Mutating an antibody against a YbaB/EbfC protein

The target is a YbaB/EbfC DNA-binding family protein from Amycolatopsis: MSYQDELYHLAREIDATVAAVEQAATGAARNRVTWMLPGELGSVTVTGAGELVDVSVDVAAMKDYSTASLSRQLLLGIQRAEETAARRFETAIAAVRDEERLV

The starting antibody Fv, with heavy (HC) and light (LC) chains each numbered sequentially: VH: QVQLLESGGGLVQPGRSLRLSCAASGFTISSYDMHWVRQPPGKGLEWVSGSEASTGDTVYADSVKGRFTISRDSAKNSLHLQMNSLRVEDTALYYCAKVRDYDDDPASLTEAFGIWGQGTMVTVSS VL: AIRMTQSPSSLSASVGDRVTITCRASQSIGDFLNWYQQKPGKAPNLLIYAASILHSGVPSRFSGSGSGTDFTLTISSLQPEDFATYYCQQLFKKPLTFGGGTKVEIK

Predicted complex (target, then binder):
């Protein structure tokens, strides 16, 4: 195999890996992550890319909480949902990278 | 210097009323959540009532609902507790407490009582 | 209302001892727990908020841990000024509630 053939095959492998990573990233971004708030207060939903999509709060349950407690619970819920989305995204990308290395 | 000074305690008979005052200095009382906490002699702390600055909401312990009313006086920079139909079990040292400053950190969005007054003693006795 | 149970109700210890106080909630309260110290004849002082974060000016020998229902206040090396009563408090749901207190006495 010539040096030119080796460079050609390497470039194709790089292109295939980039395409596989891009497809996994697109798929992961479409999957939503919903984090349930404690005390049956509601839920927070983000995209697989970690962008906030929805905050659903049970209005009747809100009366049990101070504004500070509600605000802190919502901020923590958003952070948890974003962390979960980030972990799932990284896992999906890592799985693609491991497949490419084995092949 | 941030301080709270309670007043208005005293000796009263059951069924009577008292009005407690808490004078705030070094901060604007209307900007902060404020609470009353009581301590019977020789016993532990018991939360009594709270006033939320942002909403005007008030909340009470079950033992005082319908009898006690928390209120603010922005002009005097003071917090008040109107105590009606007093009972022997209301005998306690009454503290006024200020919730600590918040910031954007989720840990700082907690109702921690950072500043307390010295308390005013309420004795309900025949 | 969420019940807060502290144990022990009192303990005797010597200067330099490691002291551990526990607080248990009747339902999960996340990390929505504060610790206060009260010396005789004085108002309470905030020690720890959010279960584990030291309030400004609190010595590093104090630490808090736990989440959910079980919480611990630890004093790594007891000092003479630490003889006091300690209270936990939940702020997760109304009404706010305190533990019954733990009195730390000189041995």
């Amino acid at each position: 195999m010539s040096y030119q053939d080796e460079l050609y095959h390497l470039a194709r492998e790089i292109d295939a890996t980039v395409a596989a990573v891009e497809q996994a990233a697109t798929g992961a971004a479409r999957n939503r992550v919903t984090w349930m708030l404690p005390g049956e207060l509601g839920s927070v939903t983000v995209t697989g890319a970690g962008e906030l999509v929805d905050v659903s709060v049970d209005v009747a349950a809100m009366k049990d909480y101070s504004t500070a407690s509600l605000s802190r619970q919502l901020l923590l819920g958003i952070q948890r949902a974003e962390e979960t989305a980030a972990r799932r995204f990284e896992t999906a990308i890592a799985a693609v990278r491991d497949e490419e290395r084995l092949v | 210097q941030v301080q709270l000074l309670e007043s208005g305690g005293g000796l009263v008979q059951p069924g009577r009323s008292l009005r407690l005052s808490c004078a705030a200095s070094g901060f604007t009382i209307s900007s902060y959540d404020m609470h009353w906490v009581r301590q019977p002699p020789g016993k532990g702390l018991e939360w009594v009532s709270g006033s939320e600055a942002s909403t005007g909401d008030t909340v009470y312990a079950d033992s005082v609902k319908g009898r006690f009313t928390i209120s603010r006086d922005s002009a005097k920079n003071s917090l008040h507790l109107q105590m009606n139909s007093l009972r022997v079990e209301d005998t306690a040292l009454y503290y006024c407490a200020k919730v600590r400053d918040y910031d954007d950190d989720p840990a700082s969005l907690t109702e921690a009582f950072g500043i307390w007054g010295q308390g005013t003693m309420v004795t309900v006795s025949s | 209302a969420i019940r807060m149970t502290q144990s022990p109700s009192s303990l005797s210890a010597s200067v330099g001892d490691r002291v551990t106080i526990t607080c248990r909630a009747s339902q999960s309260i996340g990390d929505f727990l504060n610790w206060y110290q009260q010396k005789p004849g004085k108002a309470p002082n905030l020690l720890i908020y959010a279960a584990s974060i030291l309030h400004s000016g609190v010595p590093s020998r104090f630490s808090g841990s736990g989440s959910g229902t079980d919480f611990t206040l630890t004093i790594s090396s007891l000092q003479p000024e630490d003889f006091a009563t300690y209270y936990c408090q939940q702020l997760f749901k109304k009404p706010l509630t305190f533990g019954g207190g733990t009195k730390v006495e000189i041995k």

Every structure and outcome here is a computer prediction, not a laboratory measurement.

Q: After D to R at LC position 31, is the binder predicted to attach better?

A: No, far less well. LC D31, in CDR-L1, forms a salt bridge with target R72, whereas the mutant has no reliable placement. Arginine probably turns that attraction into repulsion. The starting design stays.

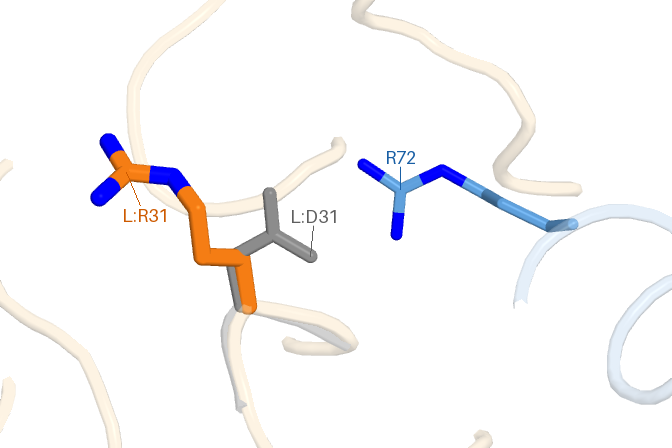
D to R at LC position 31 near target R72, overlaid on the earlier pose, with the old side chain gray, the new orange and target residues blue. These views use one predicted model apiece and draw its polar contacts as dashes; the text goes by what most predictions agree on, which may be fewer bonds.

Q: Would D to E at LC position 31 with F to Y at LC position 92 outcompete the starting design?

A: No, it is predicted to lose badly. LC F92, in CDR-L3, rests against target P38, Y65 and Q73, and its backbone hydrogen-bonds to target S69. The mutant's position is uncertain. Either the longer acid or the added hydroxyl could fit poorly.

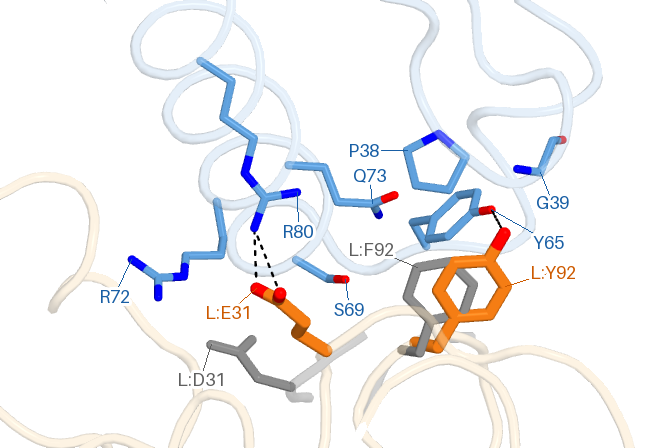
The mutations at LC positions 31 and 92, with target P38, Y65, R72 and Q73.

Q: Would E to S at HC position 52, P to E at HC position 106 and E to Y at HC position 111 hurt binding?

A: Yes, they are predicted to hurt greatly. HC E52, in CDR-H2, hydrogen-bonds to target T67. In CDR-H3, HC P106 touches target L75 and hydrogen-bonds through its backbone to target R72, while HC E111 hydrogen-bonds to target S66. No dependable pose remains, and the blame cannot be apportioned.

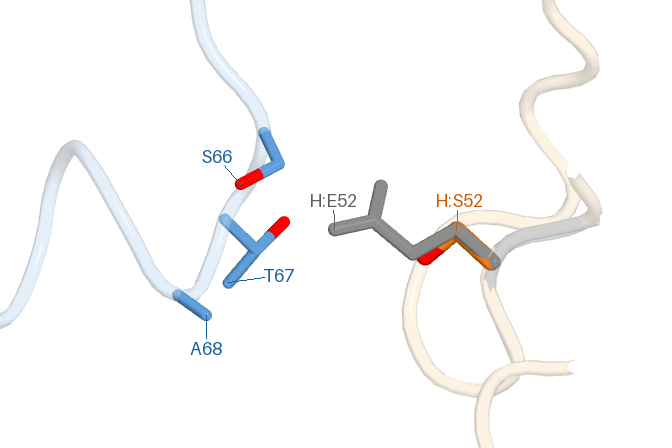
E to S at HC position 52, overlaid on the earlier pose, with target S66, T67 and A68.

Q: Is attachment expected to improve after S to N at HC position 54, L to V at HC position 109 and F to I at LC position 92?

A: No, it is predicted to be much poorer. HC S54 only grazes target T67, but HC L109 lies against target S71, R72 and L75. The mutant cannot be placed with confidence. Shorter valine may not reach that helix, though no mutation is isolated.

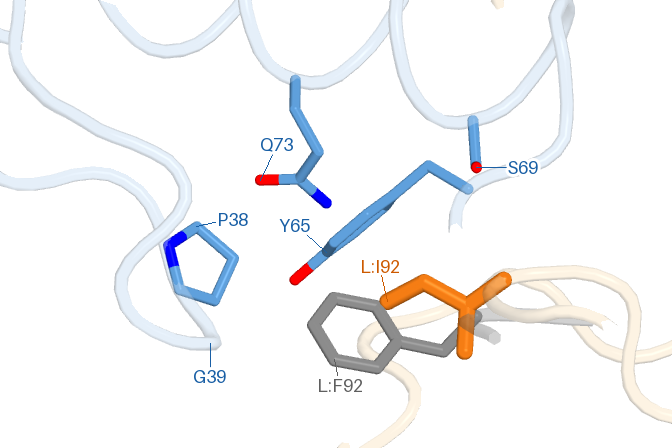
F to I at LC position 92, with target P38, Y65, S69 and Q73.

Q: Would D to I at HC position 104 with A to E at HC position 107 beat the starting design?

A: Plausibly not; they look evenly matched in prediction. Before and after, HC position 104 makes no lasting contact and HC position 107 only brushes target R72. Both seem too peripheral to matter, and the starting design is kept.

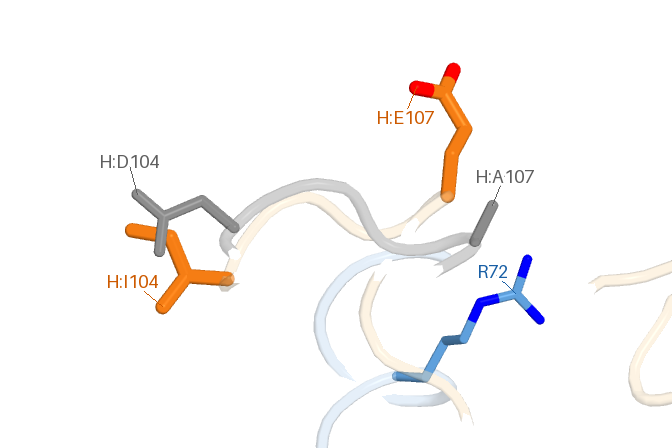
The mutations at HC positions 104 and 107, with target R72.

Q: Would L to Y at HC position 109, F to L at LC position 92 and K to R at LC position 94 weaken binding?

A: No, no real effect is predicted. HC Y109 keeps target R72 but loses S71 and L75. LC L92 preserves the phenylalanine's contacts, suggesting the ring is dispensable. LC R94, like lysine, lies along target D64, Y65 and S66, with a backbone hydrogen bond to D64. LC K93 also gains contact with target D64. Nothing is carried forward.

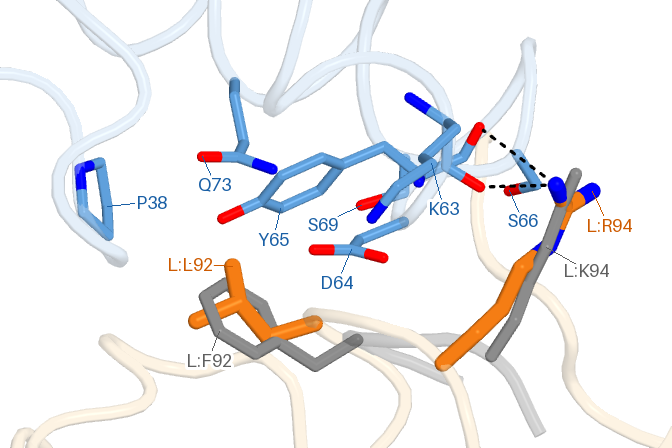
The mutations at LC positions 92 and 94, with target P38, D64, Y65 and S66.

Q: Is the binder predicted to attach better after P to E at HC position 106 alone?

A: No, far less well. The proline's contacts with target R72 and L75 give way to an unresolved pose. Despite the nearby arginine, a charge probably sits badly against nonpolar L75. This mutation could by itself explain the earlier triple mutant containing it.

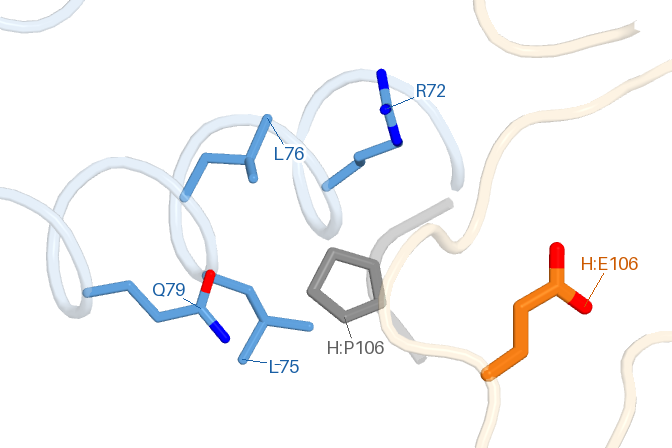
P to E at HC position 106, overlaid on the earlier pose, with target R72, L75 and L76.

Q: Would Y to E at HC position 102, A to G at HC position 107 and F to L at LC position 92 outcompete the starting design?

A: No, a heavy loss is predicted. HC Y102 covers target A68, and the mutant has no trustworthy placement. LC L92 was tolerated before, so suspicion falls on the charge replacing that ring, or on glycine loosening CDR-H3.

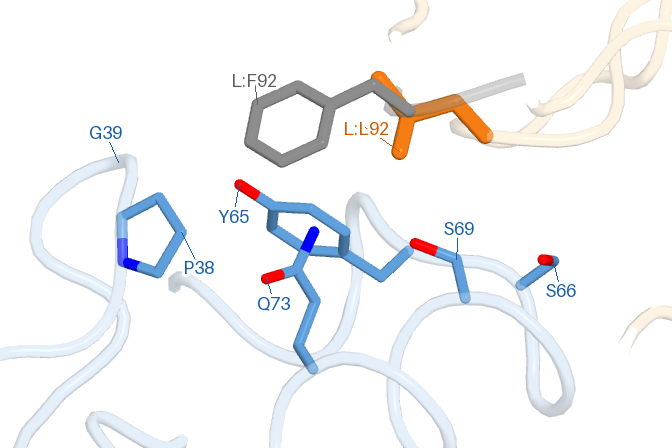
F to L at LC position 92, with target P38, Y65, S69 and Q73.

Q: Would F to T at LC position 92 with K to G at LC position 93 hurt how the binder sticks?

A: Yes, severely, according to the prediction. Both original side chains lean on target Y65, and the mutant finds no convincing pose. Shrinking both probably removes too much contact surface, and glycine may also make the loop floppier.

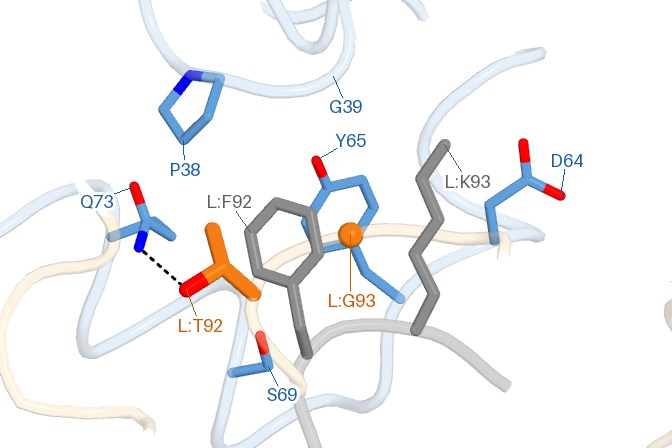
The mutations at LC positions 92 and 93, with target P38, Y65 and Q73.

Q: After P to L at HC position 106 and L to F at HC position 109, is attachment expected to improve?

A: No, it is predicted to be about as before. HC L106 retains target L75 but loses the backbone bond to R72. HC F109 keeps the leucine's contacts and adds target A68. Gain and loss may cancel, and the starting design remains.

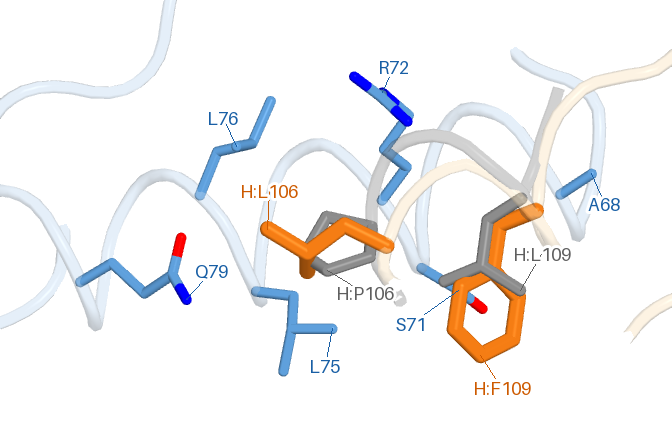
The mutations at HC positions 106 and 109, with target A68, S71, R72 and L75.

Q: Would K to W at LC position 94 outcompete the starting design?

A: Yes, it is predicted to. Tryptophan keeps the backbone bond to target D64 and the contacts with D64, Y65 and S66, and adds a hydrogen bond to the Y65 backbone. HC E111 now touches target S66 without hydrogen-bonding. The broad ring plausibly covers this stretch better than slender lysine or arginine. This becomes the best design so far.

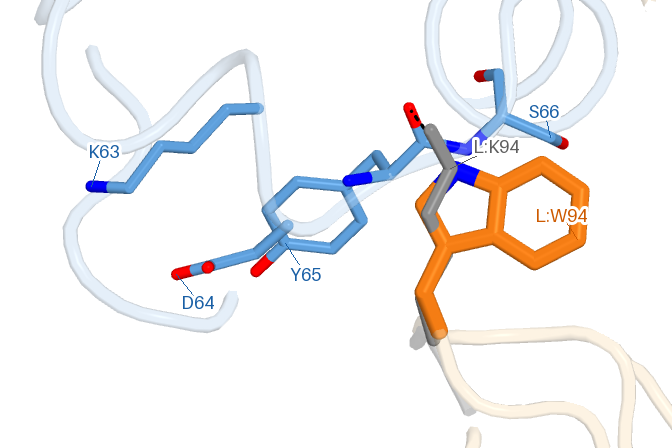
K to W at LC position 94, with target D64, Y65 and S66.

Q: Would P to I at HC position 106 hurt binding relative to the best design so far?

A: No, likely no real effect in the prediction. Proline here only skims target R72 and L75, while isoleucine settles against both and against L76. The extra contact brings no clear benefit, and the mutation is not kept.

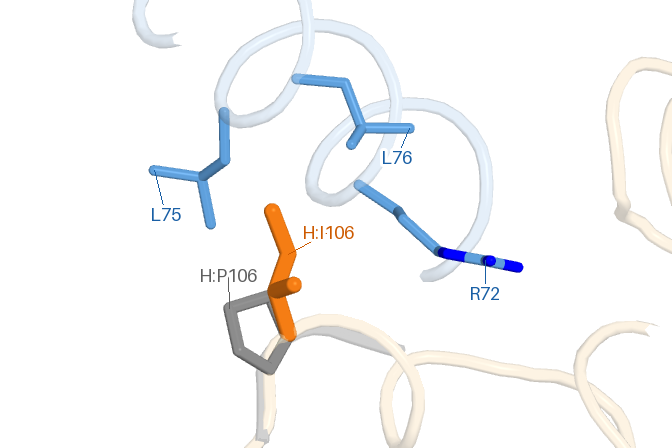
P to I at HC position 106, with target R72, L75 and L76.

Q: Is the binder predicted to attach better after G to D at LC position 30?

A: No, about as before. Glycine has no stable contact, while aspartate forms a salt bridge with target R80. Water may compete with that pairing and limit its value. The best design so far is unchanged.

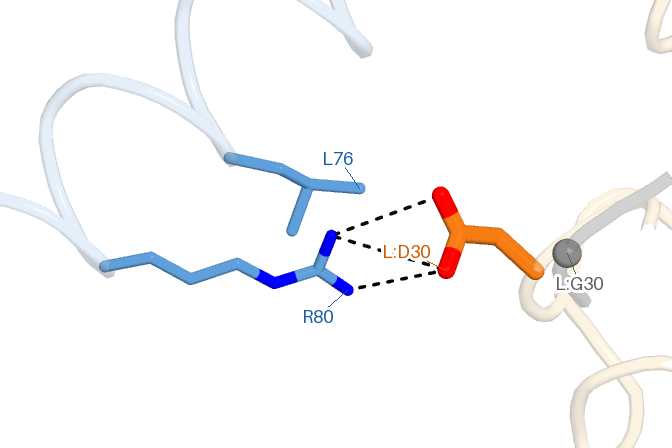
G to D at LC position 30, with target L76 and R80.

Q: Would G to D at LC position 30, L to D at LC position 91 and F to I at LC position 92 outcompete the best design so far?

A: Yes, the prediction favors this mutant. LC D30 again pairs with target R80. LC D91 grazes target S69, where leucine grazed S66 too. LC I92 keeps target S69 and Q73 but loses P38 and Y65. Elsewhere, HC L109 gains target A68, LC D31 adds a backbone bond to target R72, and LC W94 loses its bond to target Y65. LC D30 alone made no difference, so the other mutations or the combination probably matter. All three are carried forward.

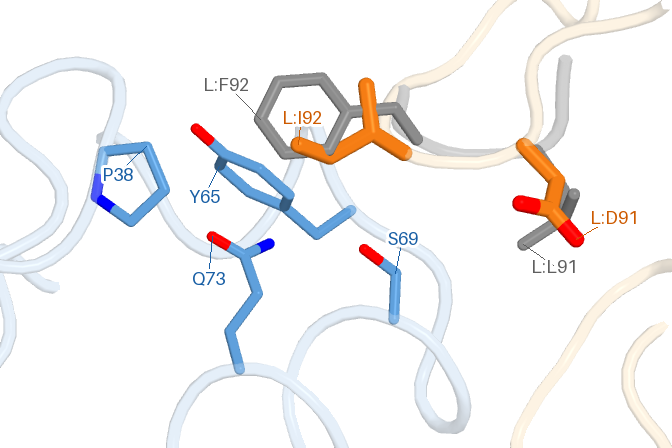
The mutations at LC positions 91 and 92, with target P38, Y65, S69 and Q73.

Q: Would P to I at HC position 106 with D to G at LC position 31 hurt binding?

A: No, they are actually predicted to help. Proline touches only target L75, whereas isoleucine spans R72, L75 and L76. LC G31 gives up the salt bridge to target R72 but keeps the backbone bond, and HC E111 regains its hydrogen bond to target S66. That salt bridge thus seems expendable here, perhaps because LC D30 and D91 supply negative charge nearby. Neither mutation is tested alone on this background, and both join the best design so far.

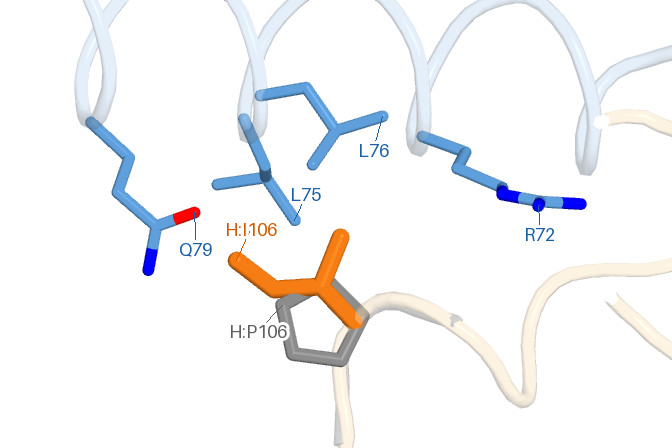
P to I at HC position 106, with target R72, L75 and L76.

Q: After D to N at LC position 91, is attachment expected to improve?

A: No, it is predicted to be weaker. Both residues only brush target S69 and R72, but HC E111 loses its hydrogen bond to target S66, and LC F32 loses target L76. The two side chains are similar in size, so the negative charge near target R72 probably matters. Aspartate stays.

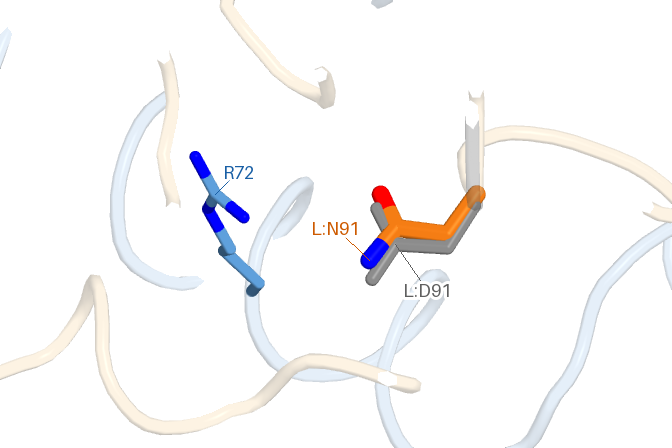
D to N at LC position 91, with target R72.

The best design overall carries HC I106 with LC D30, G31, D91, I92 and W94. It is predicted to bind far better than the start, with moderate confidence in its interface: VH: QVQLLESGGGLVQPGRSLRLSCAASGFTISSYDMHWVRQPPGKGLEWVSGSEASTGDTVYADSVKGRFTISRDSAKNSLHLQMNSLRVEDTALYYCAKVRDYDDDIASLTEAFGIWGQGTMVTVSS VL: AIRMTQSPSSLSASVGDRVTITCRASQSIDGFLNWYQQKPGKAPNLLIYAASILHSGVPSRFSGSGSGTDFTLTISSLQPEDFATYYCQQDIKWPLTFGGGTKVEIK

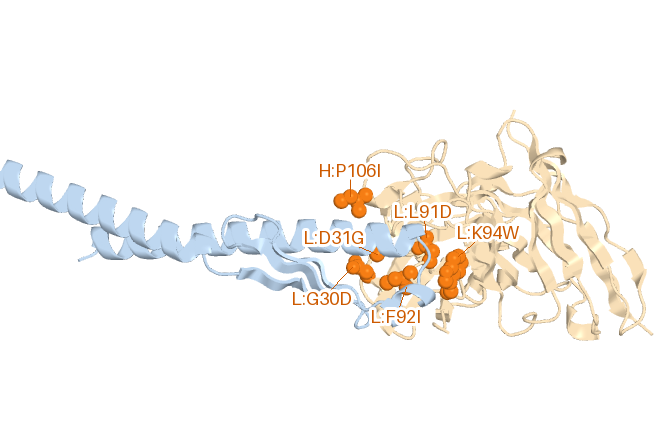
The final complex, target pale blue and binder pale orange, with side chains that differ from the start as orange spheres.

The predictions favor a binder that grips target D64 to S66 and the helix that follows. LC position 94 does best with a broad aromatic side chain, with LC K93 beside target Y65. LC position 92 accepts phenylalanine, leucine or isoleucine, depending on context, with its backbone bonded to target S69. Along the helix, the modelled interface uses nonpolar side chains at HC positions 106 and 109 and LC position 32, while HC E52 and E111 hydrogen-bond to target T67 and S66.

Near target R72 and R80, the favored arrangement is aspartate at LC positions 30 and 91 with glycine at LC position 31. The predictions argue against arginine at LC position 31, glutamate at HC position 106, asparagine in place of LC D91 and, less certainly, shrinking LC positions 92 and 93 together. An added contact alone does not ensure better predicted binding.